# Shaping a minibinder against a ferric uptake regulator

The target is a ferric uptake regulator family protein from Alteromonadaceae, or possibly one domain of it. The site is a mostly helical surface, bordered by loops and strands, with aromatic, polar and positively charged side chains.

Target sequence: MNTMDARDFIQIAKNICEKTGSRLTETRQHMLEVLFTVETPKSAYELTDDYNRLVNSPIMAMSVYRILNFLASIRLVHHLHSINKYIICKHPIGRSEDQVPLFLICTSCQQIEEVAIAADLIYALSDHAESRGFISAGSQIELNSLCKKCQSNIHQHSPGDFNGQNPTNK

Starting binder, 73 residues: GEVEREFLRLFLRYMATGDPKEFARFVAENNAFRLLEELVDEGLLTMDDFEIVIREMFRQFPHEETKDLPFFQ

This is the structural model for those sequences.
């Protein structure tokens, strides 16, 4: 879905920072480039290791947390709370204010699919929470799922023969 | 080790008192971020508490990327 290369993404990031009165510092830019390189979600500590392996200028974990918090605040990065990991935003332009991200997280291979959905779904969930006396402030939905590739592995085995922890079927 | 034992002591104090100040400072000063992430991974610290601790660290160390602090040199 997202065919944008890293250079185009960085230019978009610079424009967003200027619009919001902030700067895309060299370390913030490097973090985005690292995130563009990784194929699976990573924790802040894992990204610190990746950054130090890929960037000649070393960085400490505290700075990575601060950079990720900033990048998430301007929606260039998504923090997946259910797994405490970060991914690059695949749609930094074009998402309207009445849409929220839905993340489909494959529990087998950690492939992530980001889908924009109507914010009305969040409002409906919030109404249910309020009917039970809870206040909900969610701004995204995360669903444990199974991607097409991992579904193919299941279709090769009879579901009735293996239910649970059998090593031939995940 | 002694760092892990003090980490656990301050974690338990935070859980008992709700005051993140000492715990957050210890994590930042001792680069104990892996231990903090392990608490979340193991379900011993909620994401809400994790964010409280992280936000307190940002409050105590307000420098952008913390490049001017001694332990970040």
């Amino acid at each position: 879905m997202n065919t944008m290369d890293a250079r185009d993404f960085i230019q978009i990031a610079k424009n967003i920072c200027e619009k919001t009165g902030s700067r895309l510092t060299e370390t913030r830019q490097h973090m985005l480039e690292v995130l563009f390189t990784v194929e699976t979600p990573k924790s802040a500590y894992e990204l610190t290791d990746d950054y130090n392996r890929l960037v000649n200028s070393p960085i400490m974990a505290m700075s990575v947390y601060r950079i990720l918090n900033f990048l998430a605040s301007i929606r260039l990065v998504h923090h997946l709370h259910s797994i405490n990991k970060y991914i690059i935003c695949k749609h930094p332009i074009g998402r309207s204010e009445d849409q929220v991200p839905l993340f489909l997280i494959c529990t087998s291979c950690q492939q992530i699919e980001e889908v924009a959905i109507a914010a009305d779904l969040i409002y409906a969930l919030s109404d249910h929470a309020e009917s039970r006396g809870f206040i909900s402030a969610g701004s995204q939905i995360e669903l444990n799922s199974l991607c097409k590739k991992c579904q193919s592995n299941i279709h090769q085995h009879s579901p009735g023969d293996f239910n649970g922890q059998n090593p031939t079927n995940k | 080790g002694e760092v892990e034992r003090e980490f656990l002591r301050l974690f338990l104090r935070y859980m008992a008192t709700g005051d993140p100040k000492e715990f957050a400072r210890f994590v930042a000063e001792n680069n104990a971020f892996r231990l903090l992430e392990e608490l979340v991974d193991e379900g011993l610290l909620t994401m809400d508490d994790f964010e409280i601790v992280i936000r307190e660290m940002f409050r105590q160390f307000p420098h952008e990327e913390t490049k001017d602090l001694p332990f970040f040199q």

All structures here are computed, and every effect on binding is a prediction from the modelled interface rather than a measurement. Each step mutates the best design so far. Residues belong to the binder unless marked as the target's.

## 1. p.His63Glu

His63, in a binder loop, only grazes target Arg66. Is predicted binding stronger or weaker with p.His63Glu?

Stronger, and the mutation is kept. Glu63 lies against target Arg66 and forms a salt bridge with it. A negative side chain probably suits this positive neighbour better than a mostly neutral histidine does.

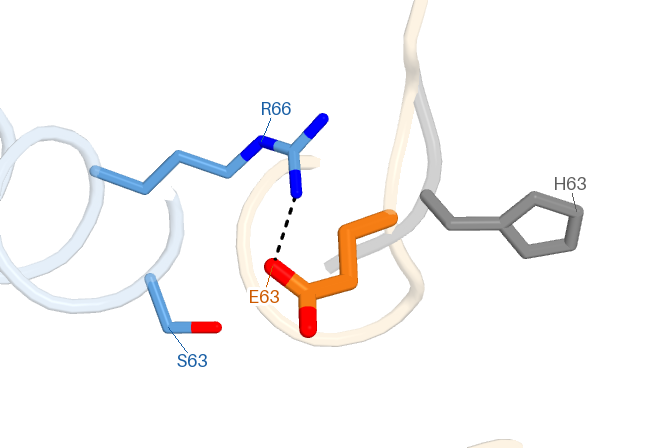
The p.His63Glu site with target Ser63 and Arg66, showing the old side chain in gray, the new in orange and target residues in blue. Only one of the repeated predictions is pictured each time, with dashes for its possible hydrogen bonds; the discussion ignores those that don't recur across predictions.

## 2. p.Lys21Arg, p.Arg34Lys, p.Glu63His, p.Glu65Asp

Arg34 rests on target Tyr45 and Glu63 pairs with target Arg66, while Lys21 and Glu65 have no steady contact in this design. What do these mutations do to binding?

Predicted binding weakens, so they are dropped. The variant has no reliable pose to inspect. Undoing the previous gain plausibly contributes, but the four effects cannot be separated.

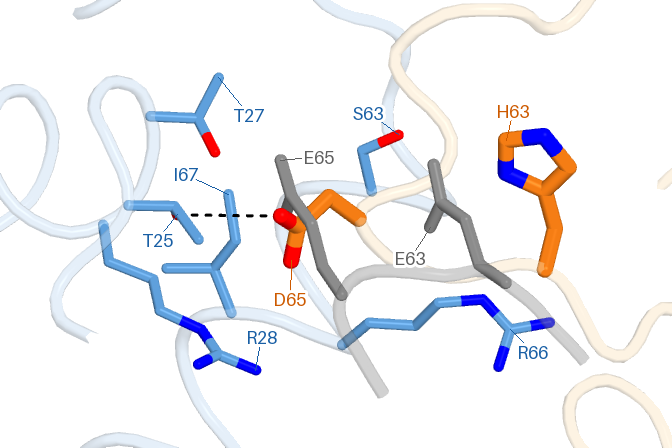
The p.Glu65Asp and p.Glu63His sites with target Thr25, Thr27, Arg28 and Arg66.

## 3. p.Glu63Lys

What would you expect from p.Glu63Lys, which reverses the charge paired with target Arg66?

Expect weaker binding; Glu63 stays. The binder shifts, and Lys63 hardly reaches the arginine. Repulsion between like charges is a reasonable explanation, consistent with step 1.

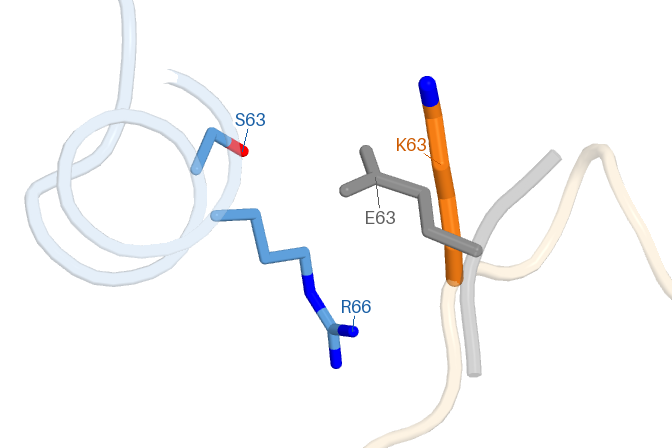
The p.Glu63Lys site with target Ser63 and Arg66.

## 4. p.Glu37Trp, p.Glu65Asp

Glu37, in helix 3, hydrogen-bonds to target Ser43, target Tyr65 and the backbone of target Tyr45, a residue it also leans on. Glu65 has no steady partner. Are these mutations likely to harm binding?

Yes, the predicted harm is large, and neither is kept. No dependable pose emerges. Tryptophan is bulky and cannot accept hydrogen bonds as a carboxylate does, making it the likelier cause, though it is not tested alone.

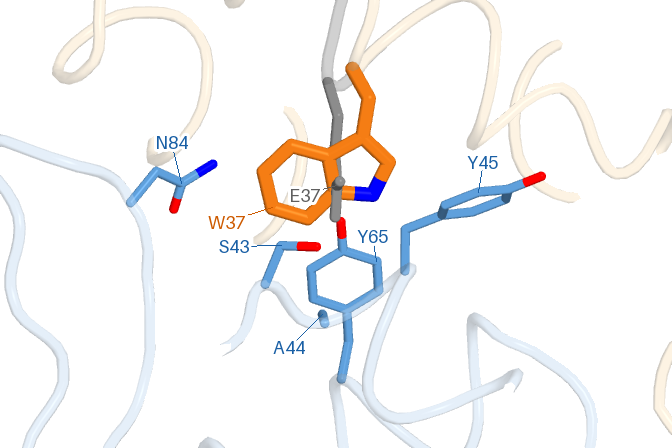
The p.Glu37Trp site with target Ser43, Ala44, Tyr45 and Tyr65.

## 5. p.Met47Asn, p.Glu51Leu, p.Phe58Tyr, p.Asp68Gln

Along helix 4, Met47 touches target Asn84, Glu51 hydrogen-bonds to target His81, and Phe58 sits among the target's Met62, Tyr65, Arg66 and Asn69. Asp68 makes no lasting contact. Is binding preserved, improved or reduced?

Greatly reduced, by prediction, and the set is discarded. The binder's placement becomes uncertain. Lost packing, a lost hydrogen bond or an added hydroxyl in a close-fitting spot could each contribute.

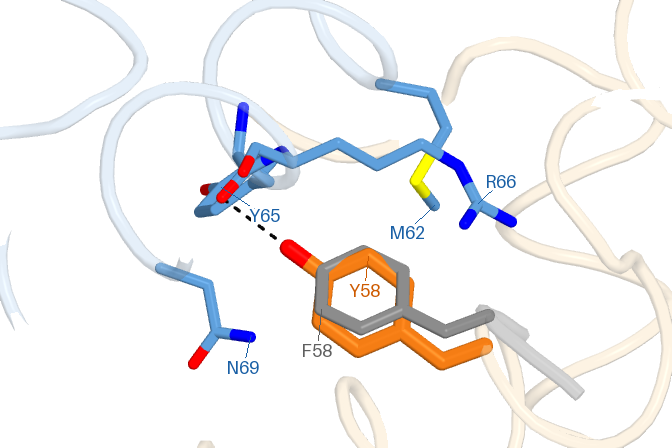
The p.Phe58Tyr site with target Met62, Tyr65, Arg66 and Asn69.

## 6. p.Glu63Asp, p.Thr66Asp, p.Asp68Glu, p.Phe71Trp

Glu63 pairs with target Arg66, which Thr66 in helix 5 only brushes. Asp68 and Phe71 lack steady contacts. Do these mutations give better affinity than the best design so far?

Yes, predicted affinity is better, and all four carry forward. Asp66 takes over the salt bridge to target Arg66, with Asp63 still alongside. Glu68 forms a salt bridge with target Arg28 and touches the target's Ser22 and Phe70, while Trp71 skims target Asn69.

Unchanged residues gain contacts too: Glu65 pairs with target Arg28, Leu69 meets target Phe70, and Pro70 meets target Ser73. The set appears to anchor the binder's C-terminal stretch, though no single mutation can take the credit.

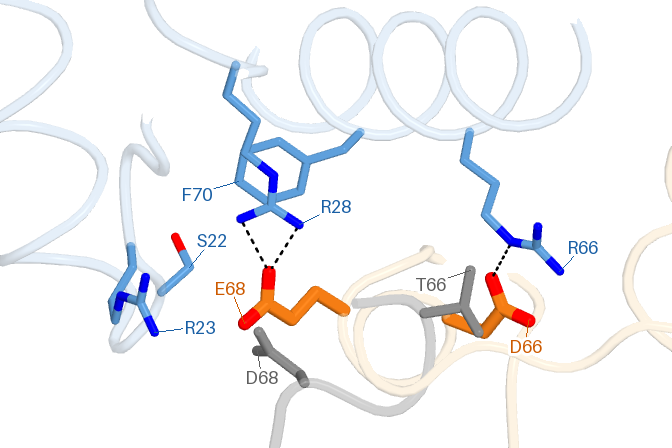
The p.Asp68Glu and p.Thr66Asp sites with target Ser22, Arg28, Arg66 and Phe70.

## 7. p.Phe58Tyr, p.Asp66Asn, p.Glu68Arg, p.Leu69Asp

Asp66 and Glu68 pair with the target's Arg66 and Arg28, respectively. Phe58 touches the target's Tyr65 and Arg66, and Leu69 its Asn69 and Phe70. Is this variant's binding stronger or weaker?

Far weaker in the prediction, so the step 6 design stays. No pose can be trusted. Removing two acids that face arginines and putting a charge against an aromatic ring may all be costly.

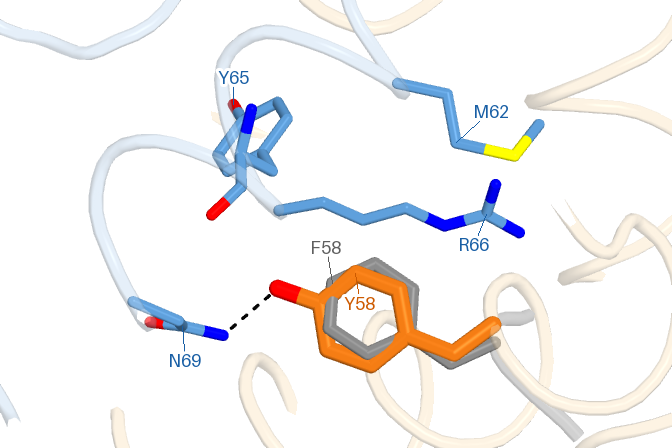
The p.Phe58Tyr site with target Met62, Tyr65, Arg66 and Asn69.

## 8. p.Glu37Leu, p.Glu65Gln, p.Glu68Met

Glu37's hydrogen bonds now also reach the backbone of target Ala44. Glu65 and Glu68 both pair with target Arg28. What is the consequence of replacing these acids?

Computed binding becomes much weaker, and the acids stay. The complex has no clear arrangement. Leucine cannot supply Glu37's hydrogen bonds, and neither glutamine nor methionine can form a salt bridge, so separate anchors probably weaken together.

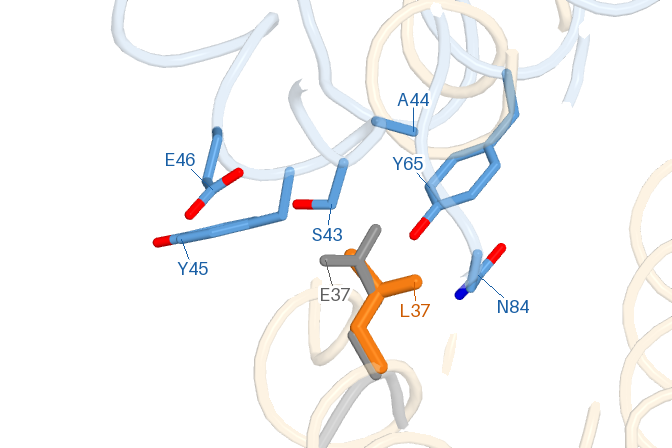
The p.Glu37Leu site with target Ser43, Ala44, Tyr45 and Tyr65.

## 9. p.Pro62Trp

Pro62, in the loop between helices 4 and 5, makes only glancing contact with target Arg66. What would you expect from p.Pro62Trp?

Expect much weaker binding; proline is retained. The variant cannot be placed reliably, and the slight original contact does not explain so large a loss. Proline's rigid ring may shape the loop that presents the nearby acids, or tryptophan may simply not fit.

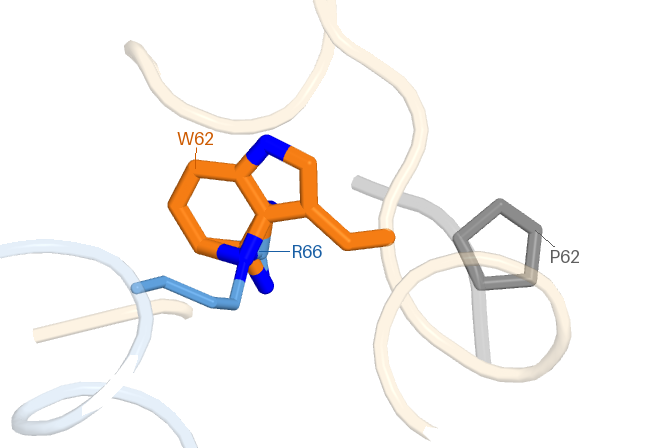
The p.Pro62Trp site with target Arg66.

## 10. p.Phe50Val, p.Glu51Tyr, p.Asp66Glu, p.Leu69Met

Phe50 rests on target Tyr65, Glu51 hydrogen-bonds to target His81, Asp66 pairs with target Arg66, and Leu69 lies against the target's Asn69 and Phe70. Is this set likely to be harmful?

Yes, predicted binding falls sharply, and the set is dropped. The pose is unresolved. Valine may be too small to replace the ring against target Tyr65, but any of the four could contribute.

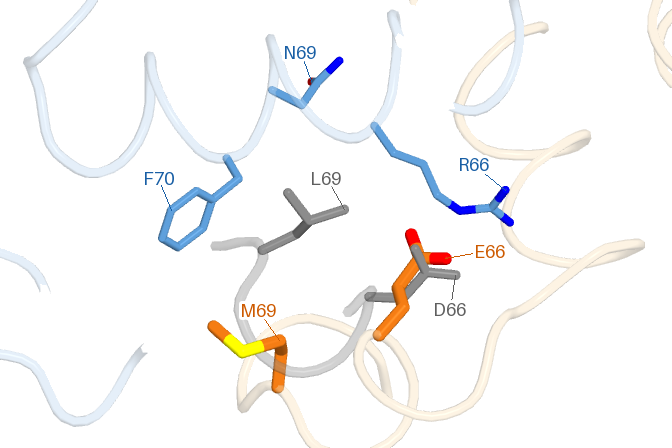
The p.Leu69Met and p.Asp66Glu sites with target Arg66, Asn69 and Phe70.

## 11. p.Arg34Lys, p.Asp41Ala

In helix 3, Arg34 leans on target Tyr45, while Asp41 has no regular partner. Is binding preserved, improved or reduced after these mutations?

Improved, as modelled, and both are kept. Lys34 touches the same tyrosine and Ala41 gains no steady contact, so the contacts leave the gain unexplained. Lys34 also appears in step 2, a reminder that a rejected set does not rule out each member.

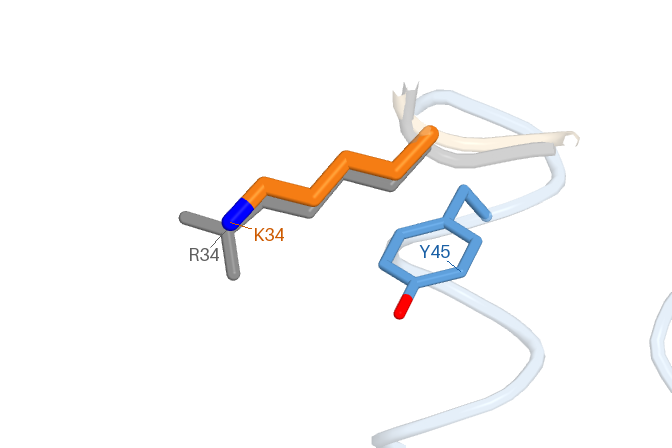
The p.Arg34Lys site with target Tyr45.

## 12. p.Glu37Arg, p.Val40Glu, p.Pro62Ser, p.Asp63Asn

Glu37 holds its hydrogen-bond network and Val40 touches target Asn84. Asp63 lies against target Arg66, which Pro62 grazes. Does this variant have better affinity than the best design so far?

No, predicted affinity is far poorer, and the step 11 design stays. No convincing pose is found. Arginine donates hydrogen bonds where Glu37 accepts them, a likely mismatch, and losing the proline may add to the cost.

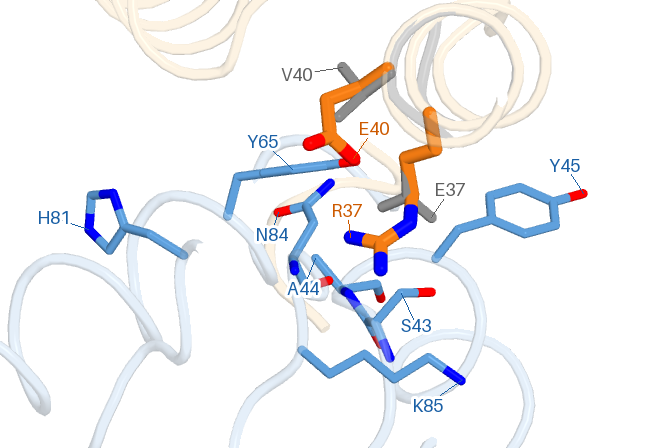
The p.Glu37Arg and p.Val40Glu sites with target Ser43, Tyr45, Tyr65 and Asn84.

## 13. p.Glu29Leu, p.Asp63Glu

Glu29, in helix 2, has no steady target contact, and Asp63 touches target Arg66. Is binding stronger or weaker with these mutations?

Neither: it is predicted to be about equal, and they are not adopted. Leu29 finds no partner, and Glu63 touches the same arginine. Either acid seems to serve at position 63.

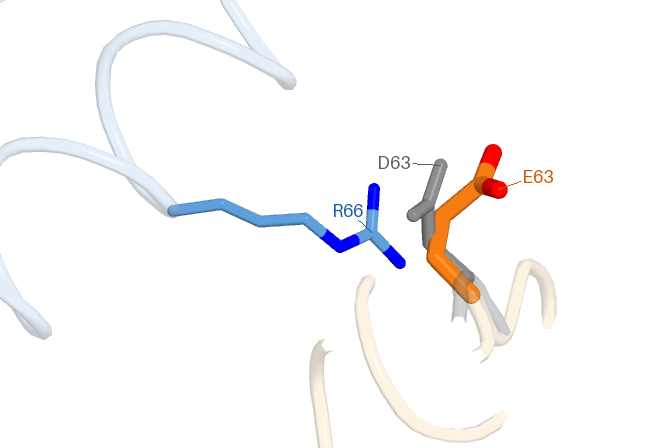
The p.Asp63Glu site with target Arg66.

## 14. p.Glu68Asp

Glu68 pairs with target Arg28 and rests on the target's Ser22 and Phe70. What does shortening it with p.Glu68Asp do?

Computed binding is essentially unchanged, so Glu68 stays. Asp68 keeps the salt bridge and the contact with target Phe70, while leaning on target Arg28 instead of target Ser22. Charge probably matters more than length here.

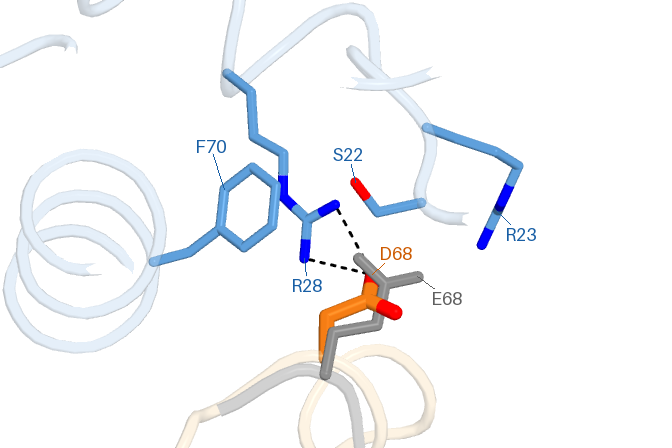
The p.Glu68Asp site with target Ser22, Arg28 and Phe70.

## 15. p.Val3Ile, p.Phe58Ile, p.Asp63Glu

Val3, in helix 1, makes no steady contact. Phe58 touches the target's Met62, Tyr65 and Arg66, and Asp63 also meets that arginine. What would you expect from these mutations?

Expect stronger binding; all three carry forward. Ile3 has no target partner, Ile58 touches only target Met62, and Glu63 stays against target Arg66. Trp71 gains a hydrogen bond to target Asn69, while Phe61 loses contact with target Met62. The smaller residue at 58 may let the binder settle differently, but its effect is not isolated.

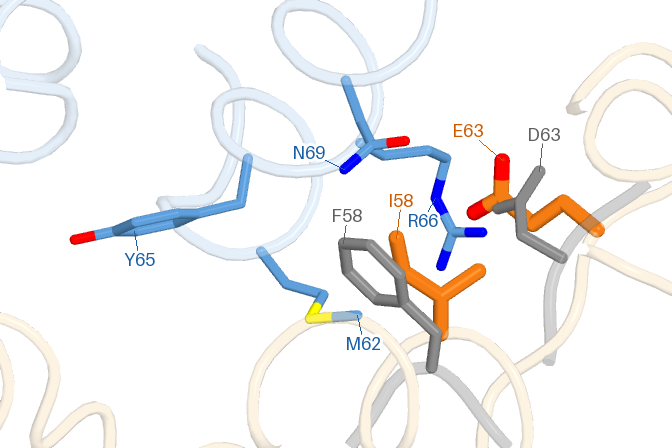
The p.Phe58Ile and p.Asp63Glu sites with target Met62, Tyr65, Arg66 and Asn69.

## 16. p.Ile54Leu

Ile54, in helix 4, sits against target Tyr65. Is p.Ile54Leu, a swap between isomers, likely to harm binding?

Yes, the predicted loss is large, and Ile54 stays. Leu54 touches the target's Met62 and Tyr65, but the binder shifts: Asp66 loses its packing against target Arg66, and Trp71 against target Asn69. Moving the side chain's branch point seems to disturb the fit well beyond this residue.

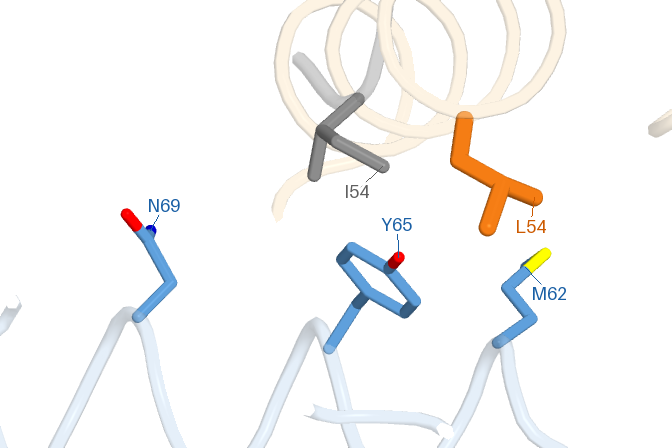
The p.Ile54Leu site with target Met62, Tyr65 and Asn69.

## 17. p.Glu37Arg, p.Ile58Phe, p.Leu69Ile, p.Trp71Tyr

Glu37 hydrogen-bonds to the target's Ser43, Ala44, Tyr45 and Tyr65, and Trp71 to its Asn69. Ile58 touches target Met62, and Leu69 the target's Asn69 and Phe70. Is binding preserved, improved or reduced?

Sharply reduced in the prediction, and the set is discarded. No reliable pose results. Losing Glu37 is the leading suspect, since every variant without it fares much worse, although each carries other mutations too.

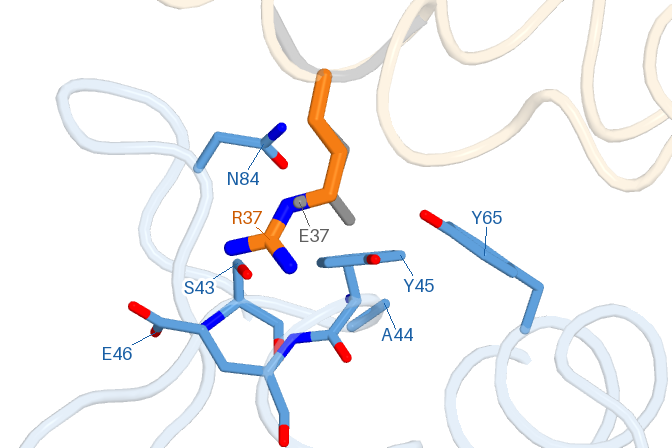
The p.Glu37Arg site with target Ser43, Ala44, Tyr45 and Tyr65.

## What this target wants from a binder

The overall best design comes from step 15, with a confidently modelled interface and far better predicted binding than the start. It carries p.Val3Ile, p.Arg34Lys, p.Asp41Ala, p.Phe58Ile, p.His63Glu, p.Thr66Asp, p.Asp68Glu and p.Phe71Trp.

Final sequence: GEIEREFLRLFLRYMATGDPKEFARFVAENNAFKLLEELVAEGLLTMDDFEIVIREMIRQFPEEEDKELPWFQ

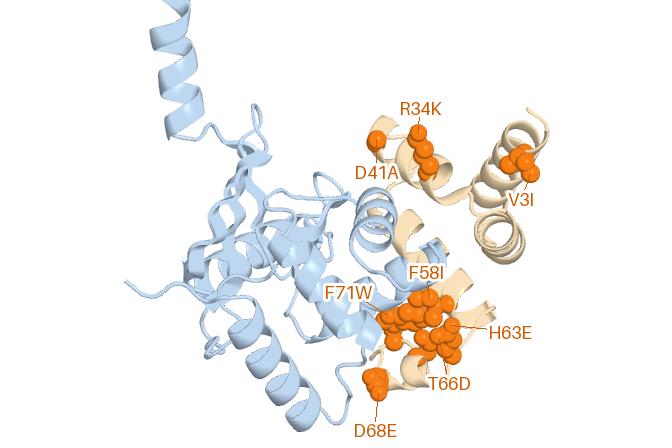
The whole final complex, with the target in pale blue, the binder in pale orange and side chains that differ from the start as orange spheres.

The predictions favor a hydrophobic patch of Phe33, Phe50, Ile54, Met57 and Ile58 over the target's Met62 and Tyr65, where shape matters as well as size. Beside it, they favor Glu37 as a hydrogen-bond acceptor for the target's Ser43 and Tyr65 and the backbone of its Ala44 and Tyr45. Lys34 rests on target Tyr45, while Val40 and Met47 cover target Asn84.

Toward the C-terminus, they favor acids at binder positions 63 and 66 facing target Arg66, and at 65 and 68 facing target Arg28. Either aspartate or glutamate appears acceptable at 63 and 68. Leu69, Pro70 and Trp71 extend the interface across the target's Asn69, Phe70 and Ser73.

Single mutations argue against lysine at binder position 63, tryptophan in place of Pro62, and leucine in place of Ile54. Less directly, through combined mutations, the predictions also disfavor replacing Glu37, putting tyrosine at 58, and removing the acids that face the target's arginines.